Mutating a Minibinder Against an Aha1-Like Domain

The target was an activator of Hsp90 ATPase homologue 1/2-like C-terminal domain-containing protein from Balneolaceae: MSRQIKQTYRIQRSTEDVFDALLTPSQICTWWFAQTAIVIPEKNGLYAITWGEDIDNPDYISIATISELIRPERLVLSDFQYHSKEGDLPFDTDLQLEFSLSKENGGTVITVLQTGFPEDESADGFYNSCVQGWTETMTSFLSVLKEKKL

The starting design was a 94-residue minibinder: MLTKEEMKKNFKEKAGYQLEKLKKYLKMVDDEEQLYRLARILTIVGVNQLRKSAKENGDEDDPLLQMTEEELKEFIDDFAEEILEEVKEEIEKQ

The two are predicted to dock like this:
Amino acid sequence: MSRQIKQTYRIQRSTEDVFDALLTPSQICTWWFAQTAIVIPEKNGLYAITWGEDIDNPDYISIATISELIRPERLVLSDFQYHSKEGDLPFDTDLQLEFSLSKENGGTVITVLQTGFPEDESADGFYNSCVQGWTETMTSFLSVLKEKKL
Amino acid sequence: MLTKEEMKKNFKEKAGYQLEKLKKYLKMVDDEEQLYRLARILTIVGVNQLRKSAKENGDEDDPLLQMTEEELKEFIDDFAEEILEEVKEEIEKQ
């Protein structure tokens, strides 16, 4: 059995604008506080993000394969590979991350679903950090999109 | 006790999947700086995965585990440049 994180948010922007923000490197760098984002926006494409101050030696790296992309409603990332300056994860996992969008009252409902967290306690720290991290990241996402001019 | 070249050969054999990714992406993106960044990122993650595997297997003599941080950065620099050049050459032959 595995744990999941599921969070739902509403924003007064079109699904097209919200979906674009998920795939556009400059916007990803803004709402996710990233140093670099490299995205090849197609099925089996790349979704890679780095964090830190030194562009040649990132503190954190997340690399995923885009396993599904249905514009403007669904983005699924899988086959994650990580680097962290704090060291290796104490477990192996098959994490998946899904963004699902739907229209609602002239705006967008976005759901973040991340699955594949092991239930044993070796994964507790990582799981809890990701829960907090998604709350903070999606707060930034909503704020950035609210301020963005069309 | 592997030489630098033997370590690159061993890493290259295990990073074959990442080589195929670089070839695919080079055909789709002509931005050399972005491709260099990707090669570097994939090398960092690949080095970390091999070091983790060596630790789990108790291979205390693994050359990647014996390197200092400075030596790892130099290896990553050298390998990322080398693999990007090899991928470019393979694409030109096609």
């Amino acid at each position: 059995m595995s744990r999941q994180i599921k969070q739902t948010y509403r924003i007064q922007r079109s699904t097209e604008d919200v979906f674009d923000a998920l795939l556009t490197p400059s916007q990803i760098c803004t709402w996710w506080f990233a140093q670099t984002a490299i995205v090849i926006p197609e099925k089996n494409g790349l979704y890679a993000i780095t964090w830190g101050e030194d562009i040649d030696n990132p503190d954190y790296i997340s690399i995923a394969t885009i396993s599904e992309l249905i514009r403007p409603e669904r983005l699924v990332l899988s086959d994650f590979q990580y680097h962290s300056k704090e060291g290796d994860l104490p477990f192996d996992t098959d994490l998946q991350l899904e963004f699902s969008l739907s229209k609602e009252n002239g705006g967008t409902v976005i759901t973040v679903l991340q699955t594949g967290f092991p239930e044993d306690e070796s994964a507790d720290g990582f799981y809890n950090s990701c829960v907090q991290g998604w709350t903070e990241t999606m707060t930034s996402f909503l704020s950035v999109l609210k301020e963005k001019k069309l | 006790m592997l030489t630098k070249e033997e370590m690159k050969k061993n890493f290259k054999e295990k990073a074959g999947y990442q080589l195929e990714k670089l070839k695919k992406y080079l055909k789709m993106v002509d931005d050399e700086e972005q491709l260099y960044r990707l090669a570097r990122i994939l090398t960092i993650v690949g080095v970390n995965q091999l070091r983790k595997s060596a630790k789990e297997n108790g291979d205390e003599d693994d050359p990647l585990l014996q390197m200092t941080e400075e030596e790892l950065k130099e290896f990553i620099d050298d390998f990322a440049e080398e693999i990007l050049e090899e991928v470019k050459e393979e694409i030109e032959k096609q």

The site lay mainly on the target's strands, where I38, I40, L46, I61 and I63 offered a nonpolar surface, accompanied by polar residues such as T65, Q81 and H83. Loops contributed I55, N57 and several aspartates. The binder met this site chiefly through its third helix, with help from its second. All structures and binding effects were predicted by computer, and none was measured. Each step mutated the best design so far, called the reference.

The first step was N48→D, in the binder's third helix, where asparagine hydrogen-bonded to target H83. In a word, the predicted binding was better. Aspartate kept the hydrogen bond and also packed against the histidine. A carboxylate of the same length may make a stronger acceptor for the imidazole ring. This variant became the reference.

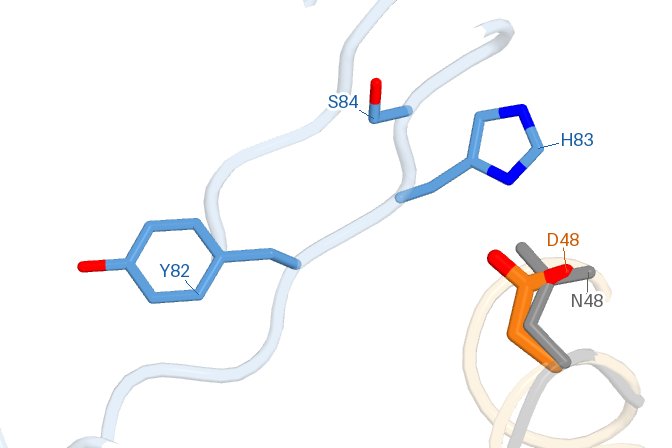
N48→D beside target Y82, H83 and S84, with the old side chain gray, the new one orange and the target's residues blue. In every panel, a dashed line is a polar contact in that particular model; a bond that most other predictions lack is treated as absent in the text.

Binder V45, one turn away, rested on target I61, I63 and Q81. Adding V45→I was expected to leave binding about the same. Isoleucine also reached target Y82 and H83, so there seemed to be room for an extra carbon but little reward for it. Valine stayed.

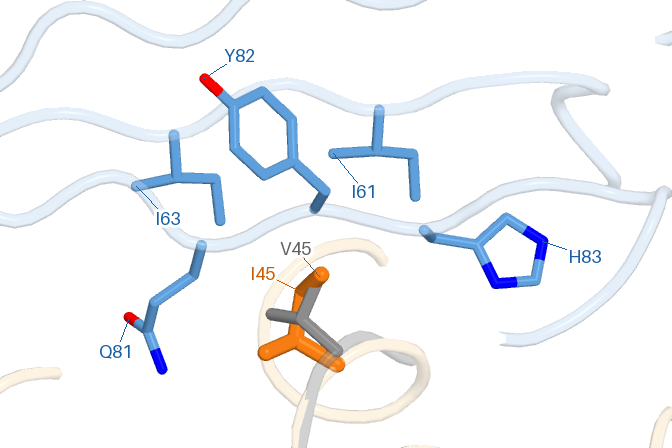
V45→I among target I61, I63, Q81, Y82 and H83.

K73→Y replaced a lysine in the binder's fourth helix that lay against target N57. The modelled grip neither tightened nor loosened. Tyrosine touched the same asparagine, suggesting that this contact did not need a charge. The reference was unchanged.

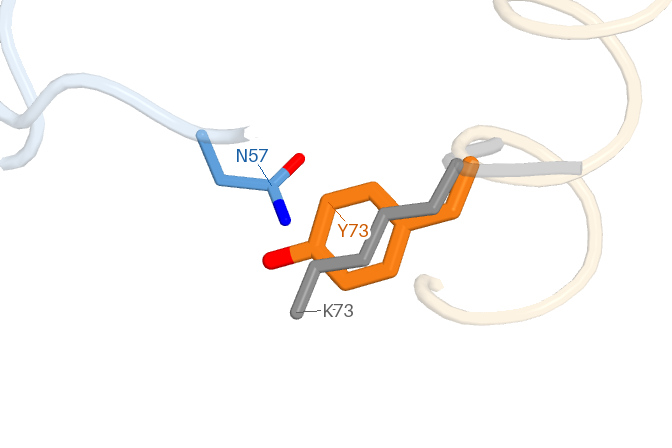
K73→Y next to target N57.

The next mutation, D48→E, lengthened the binder's hydrogen-bonding partner for target H83. The predicted hold became far looser, and aspartate was retained. Glutamate still touched the histidine but lost the hydrogen bond, and binder R37 and R40 lost polar contacts with the target's I55–N57 loop. The charge was the same, so the extra methylene probably misplaced the carboxylate.

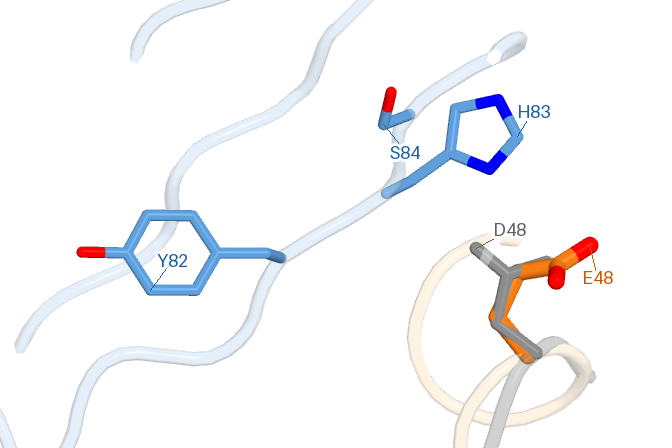
D48→E beside target Y82, H83 and S84.

R37→V removed a third-helix arginine that packed on target I55, hydrogen-bonded to its backbone and formed a salt bridge with target D56. Against the reference, the variant was computed to be roughly equivalent, and it was not adopted. Valine gave up those contacts and leaned on target I38. Either the new nonpolar contact compensated, or the arginine's interactions were worth little.

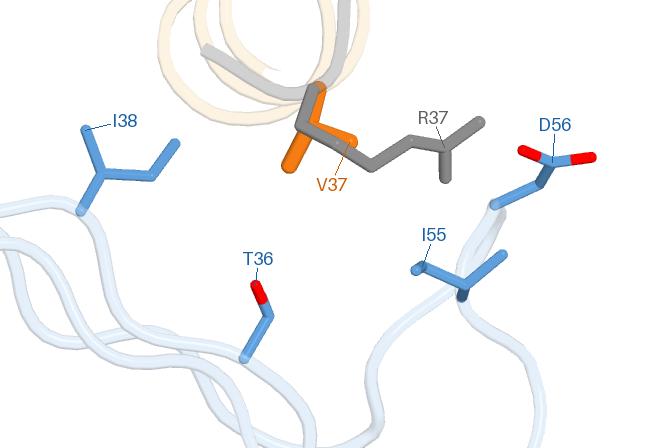
R37→V near target T36, I38, I55 and D56.

R37→W exchanged the same link to the target's loop for a large aromatic ring. One would expect this variant to bind more weakly than the reference. Tryptophan touched target T36, I38, T50 and I55, but the polar bonds were gone, and binder R40 and K73 lost packing against the loop. Since valine had managed without those bonds, rigid bulk was the likelier problem. Arginine remained.

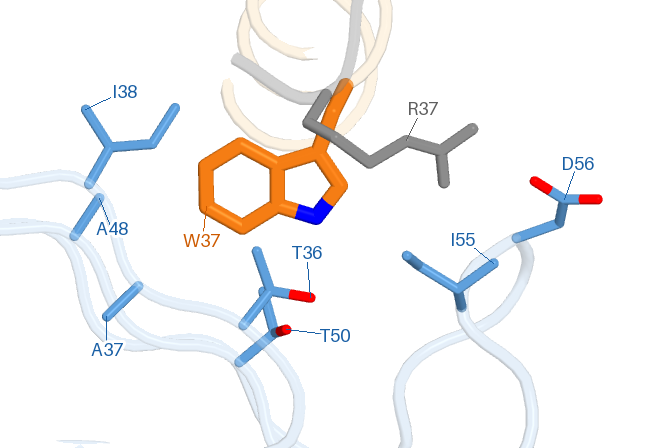
R37→W among target T36, I38, T50, I55 and D56.

In the binder's second helix, K24→R altered a lysine that only grazed target N44. The predicted effect was essentially neutral. Arginine hydrogen-bonded to the backbone of that asparagine, while binder R37 lost its backbone bond to target I55. The changes may have cancelled, and the mutation was set aside.

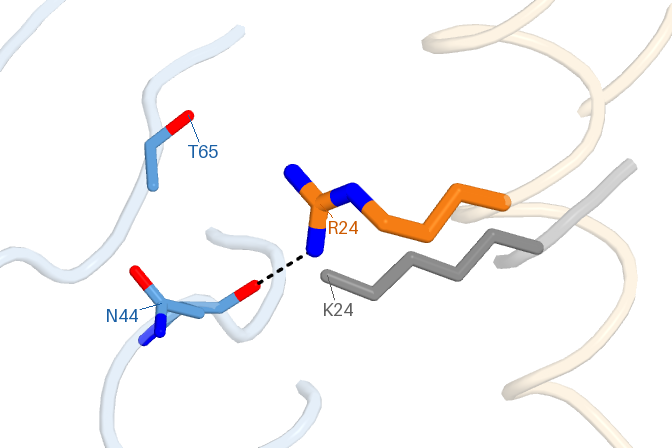
K24→R near target N44 and T65.

Binder V29 sat in a loop and touched target I40. Introducing V29→I was predicted to make little difference. Isoleucine met the same partner and found no other, so the added carbon apparently did little. The reference kept valine.

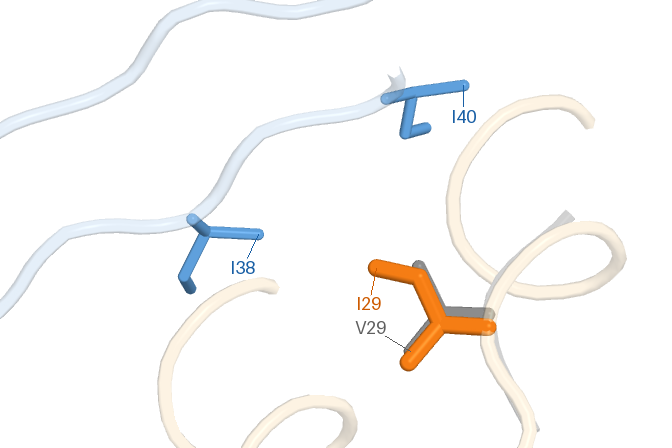
V29→I near target I38 and I40.

K73→P returned to the binder lysine beside target N57. The computed grip stayed much as it was. Proline made no lasting contact with the target, which, together with the tyrosine result, implied that this position contributed little. It was not carried forward.

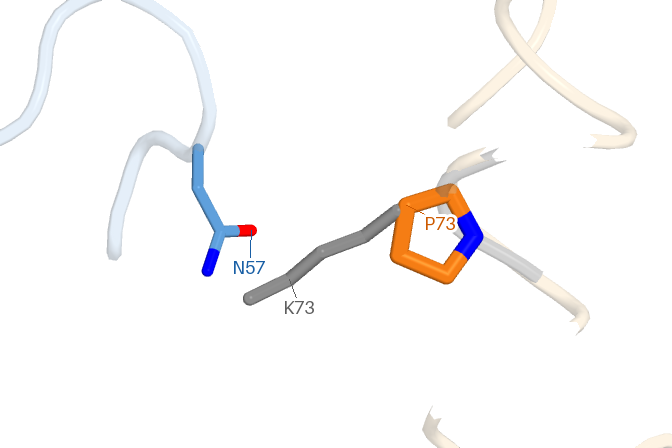
K73→P near target N57.

D48→L put a nonpolar side chain in place of the binder aspartate bonded to target H83. The modelled hold loosened greatly, and the mutation was dropped. Leucine lay against the histidine but could not hydrogen-bond, and binder R37 lost its contacts with target I55 and D56. Taken with glutamate, this suggested that the position needed a short, accurately placed polar group.

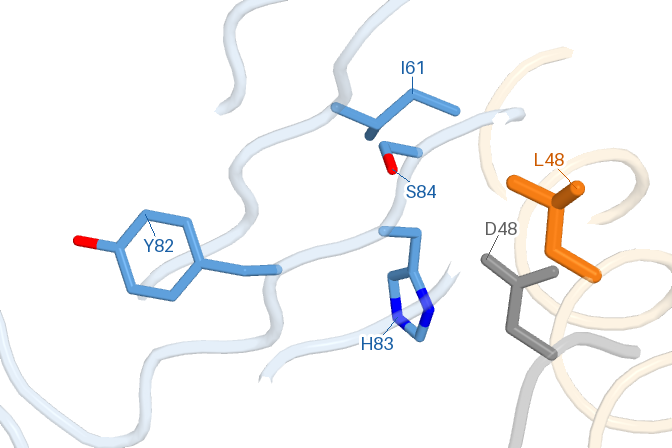
D48→L near target I61, Y82, H83 and S84.

I44→L changed the branching of a third-helix residue that packed on target I61 and H83. Relative to the reference, predicted binding was much weaker. Leucine kept target I61 but traded H83 for P58, while binder R40 lost its hydrogen bond to target N57 and binder K52 switched salt bridges from target D92 to D88. The two isomers are equally large, so shape probably decided the result. Isoleucine stayed.

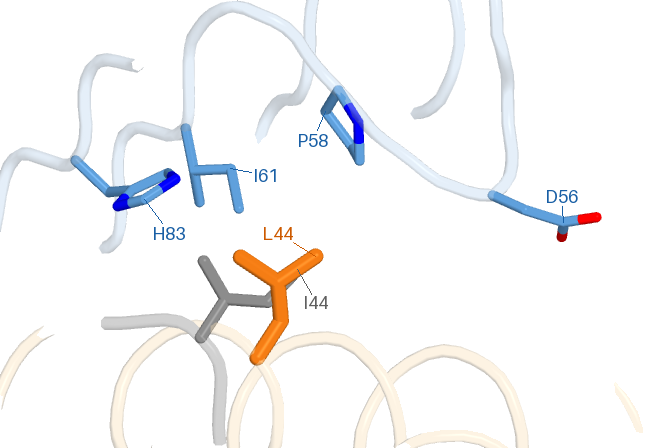
I44→L among target D56, P58, I61 and H83.

V45→A trimmed the binder side chain resting on target I61, I63 and Q81. One would expect the variant to bind less tightly, and it was not kept. Alanine lost target I61 and scarcely reached the other two, probably leaving a gap. Binder R37 and R40 also lost polar bonds to the target's loop.

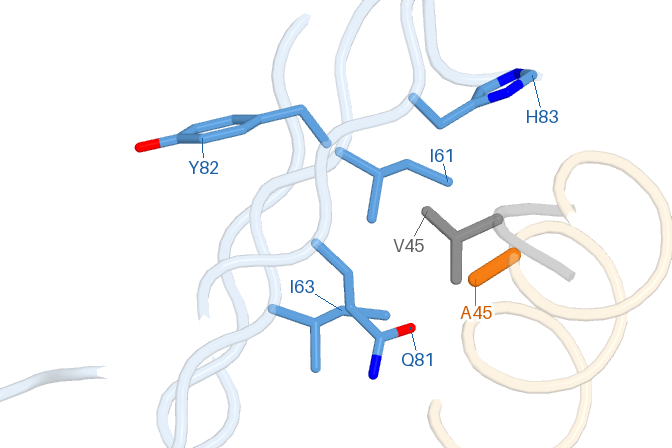
V45→A among target I61, I63, Q81, Y82 and H83.

V45→W placed the largest side chain against the same target residues. Put briefly, the prediction was far worse. Tryptophan touched the residues that isoleucine had, but the binder shifted on the target and its R37 left the loop. The space seemed to suit a medium-sized branched residue, with overfilling costlier than underfilling. Valine was retained.

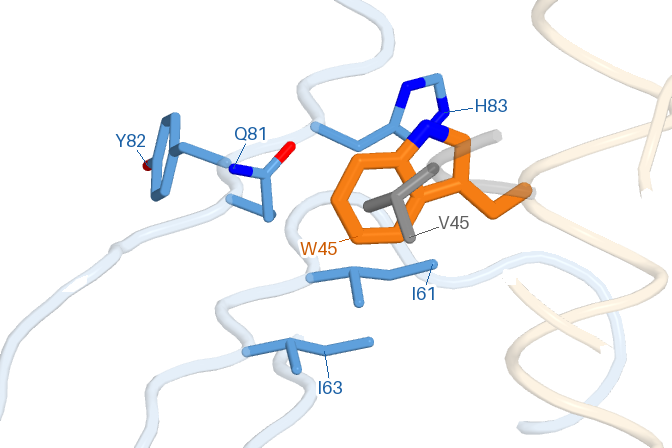
V45→W among target I61, I63, Q81, Y82 and H83.

Binder L42, also in the third helix, only brushed target I63 in the reference. Adding L42→V was expected to leave affinity about where it stood. Valine touched the same residue just as lightly, so shortening the side chain apparently sacrificed little. Leucine remained.

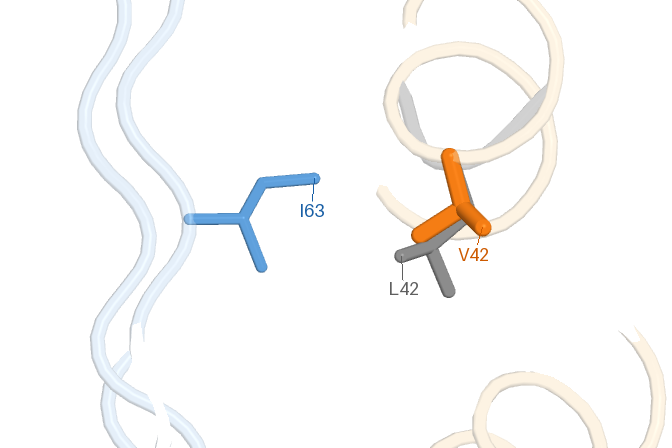
L42→V near target I63.

Y25→R replaced a second-helix tyrosine that lay on target I40, G45 and L46. The predicted grip tightened. Arginine still packed on target L46, but it also hydrogen-bonded to target T65 and Q81 and formed a salt bridge with target D79. Binder K21 paired with that aspartate too. Arginine probably suited this border between nonpolar and polar surface, its stem covering the leucine and its charged tip reaching beyond. This variant became the reference.

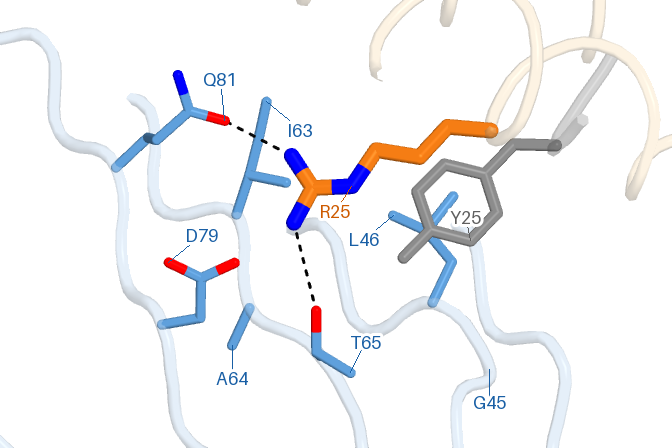
Y25→R among target L46, T65, D79 and Q81.

L42→F enlarged the binder leucine, which in the new reference packed on target I63. The computed hold became looser, and the mutation was rejected. Phenylalanine made only glancing contact with target I63 and Q81. Binder R25 lost its hydrogen bond to that glutamine, and binder K21 its salt bridge to target D79. Where the smaller valine had been tolerated, the ring may have crowded the neighboring polar network.

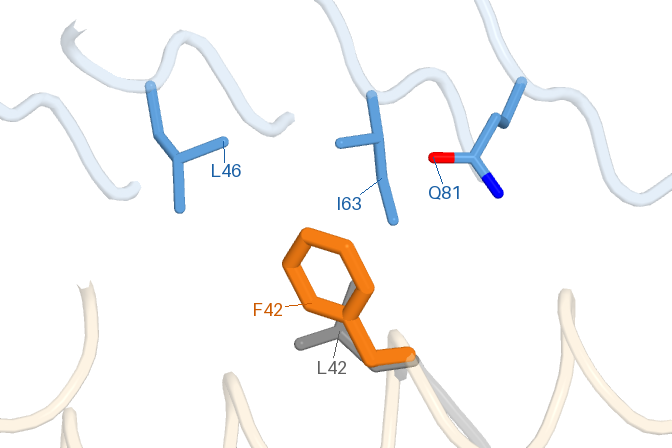
L42→F near target L46, I63 and Q81.

The best design carried N48→D and Y25→R, and was predicted, with a confidently modelled interface, to bind far better than the start: MLTKEEMKKNFKEKAGYQLEKLKKRLKMVDDEEQLYRLARILTIVGVDQLRKSAKENGDEDDPLLQMTEEELKEFIDDFAEEILEEVKEEIEKQ

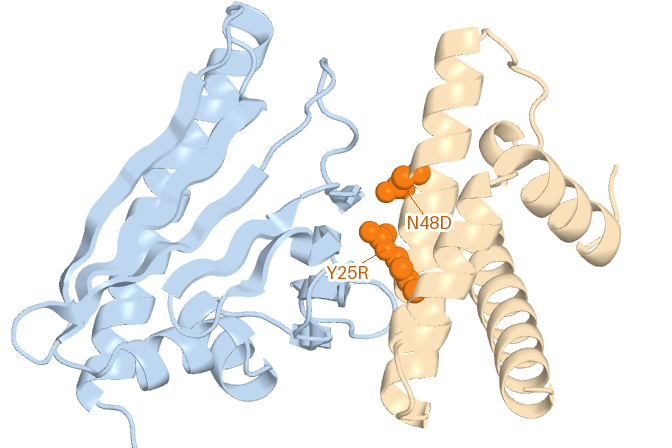
The final complex, with the target pale blue, the binder pale orange and the side chains that differ from the start shown as orange spheres.

For this target, the predictions favored a closely fitted nonpolar center flanked by well-placed polar groups. The center wanted isoleucine at binder position 44, against target I61 and H83, and valine or isoleucine at 45, over target I61 and I63. Binder L38 and I41 completed this packing but were not varied. The flanks favored aspartate at binder position 48, facing target H83, and arginine at 25, reaching target T65, D79 and Q81. Binder positions 24, 29 and 73 accepted the replacements tried, and 37 and 42 accepted valine, all without clear gain. The predictions argued against large aromatic rings at binder positions 37, 42 and 45, alanine at 45, leucine at 44, and a longer or nonpolar side chain at 48.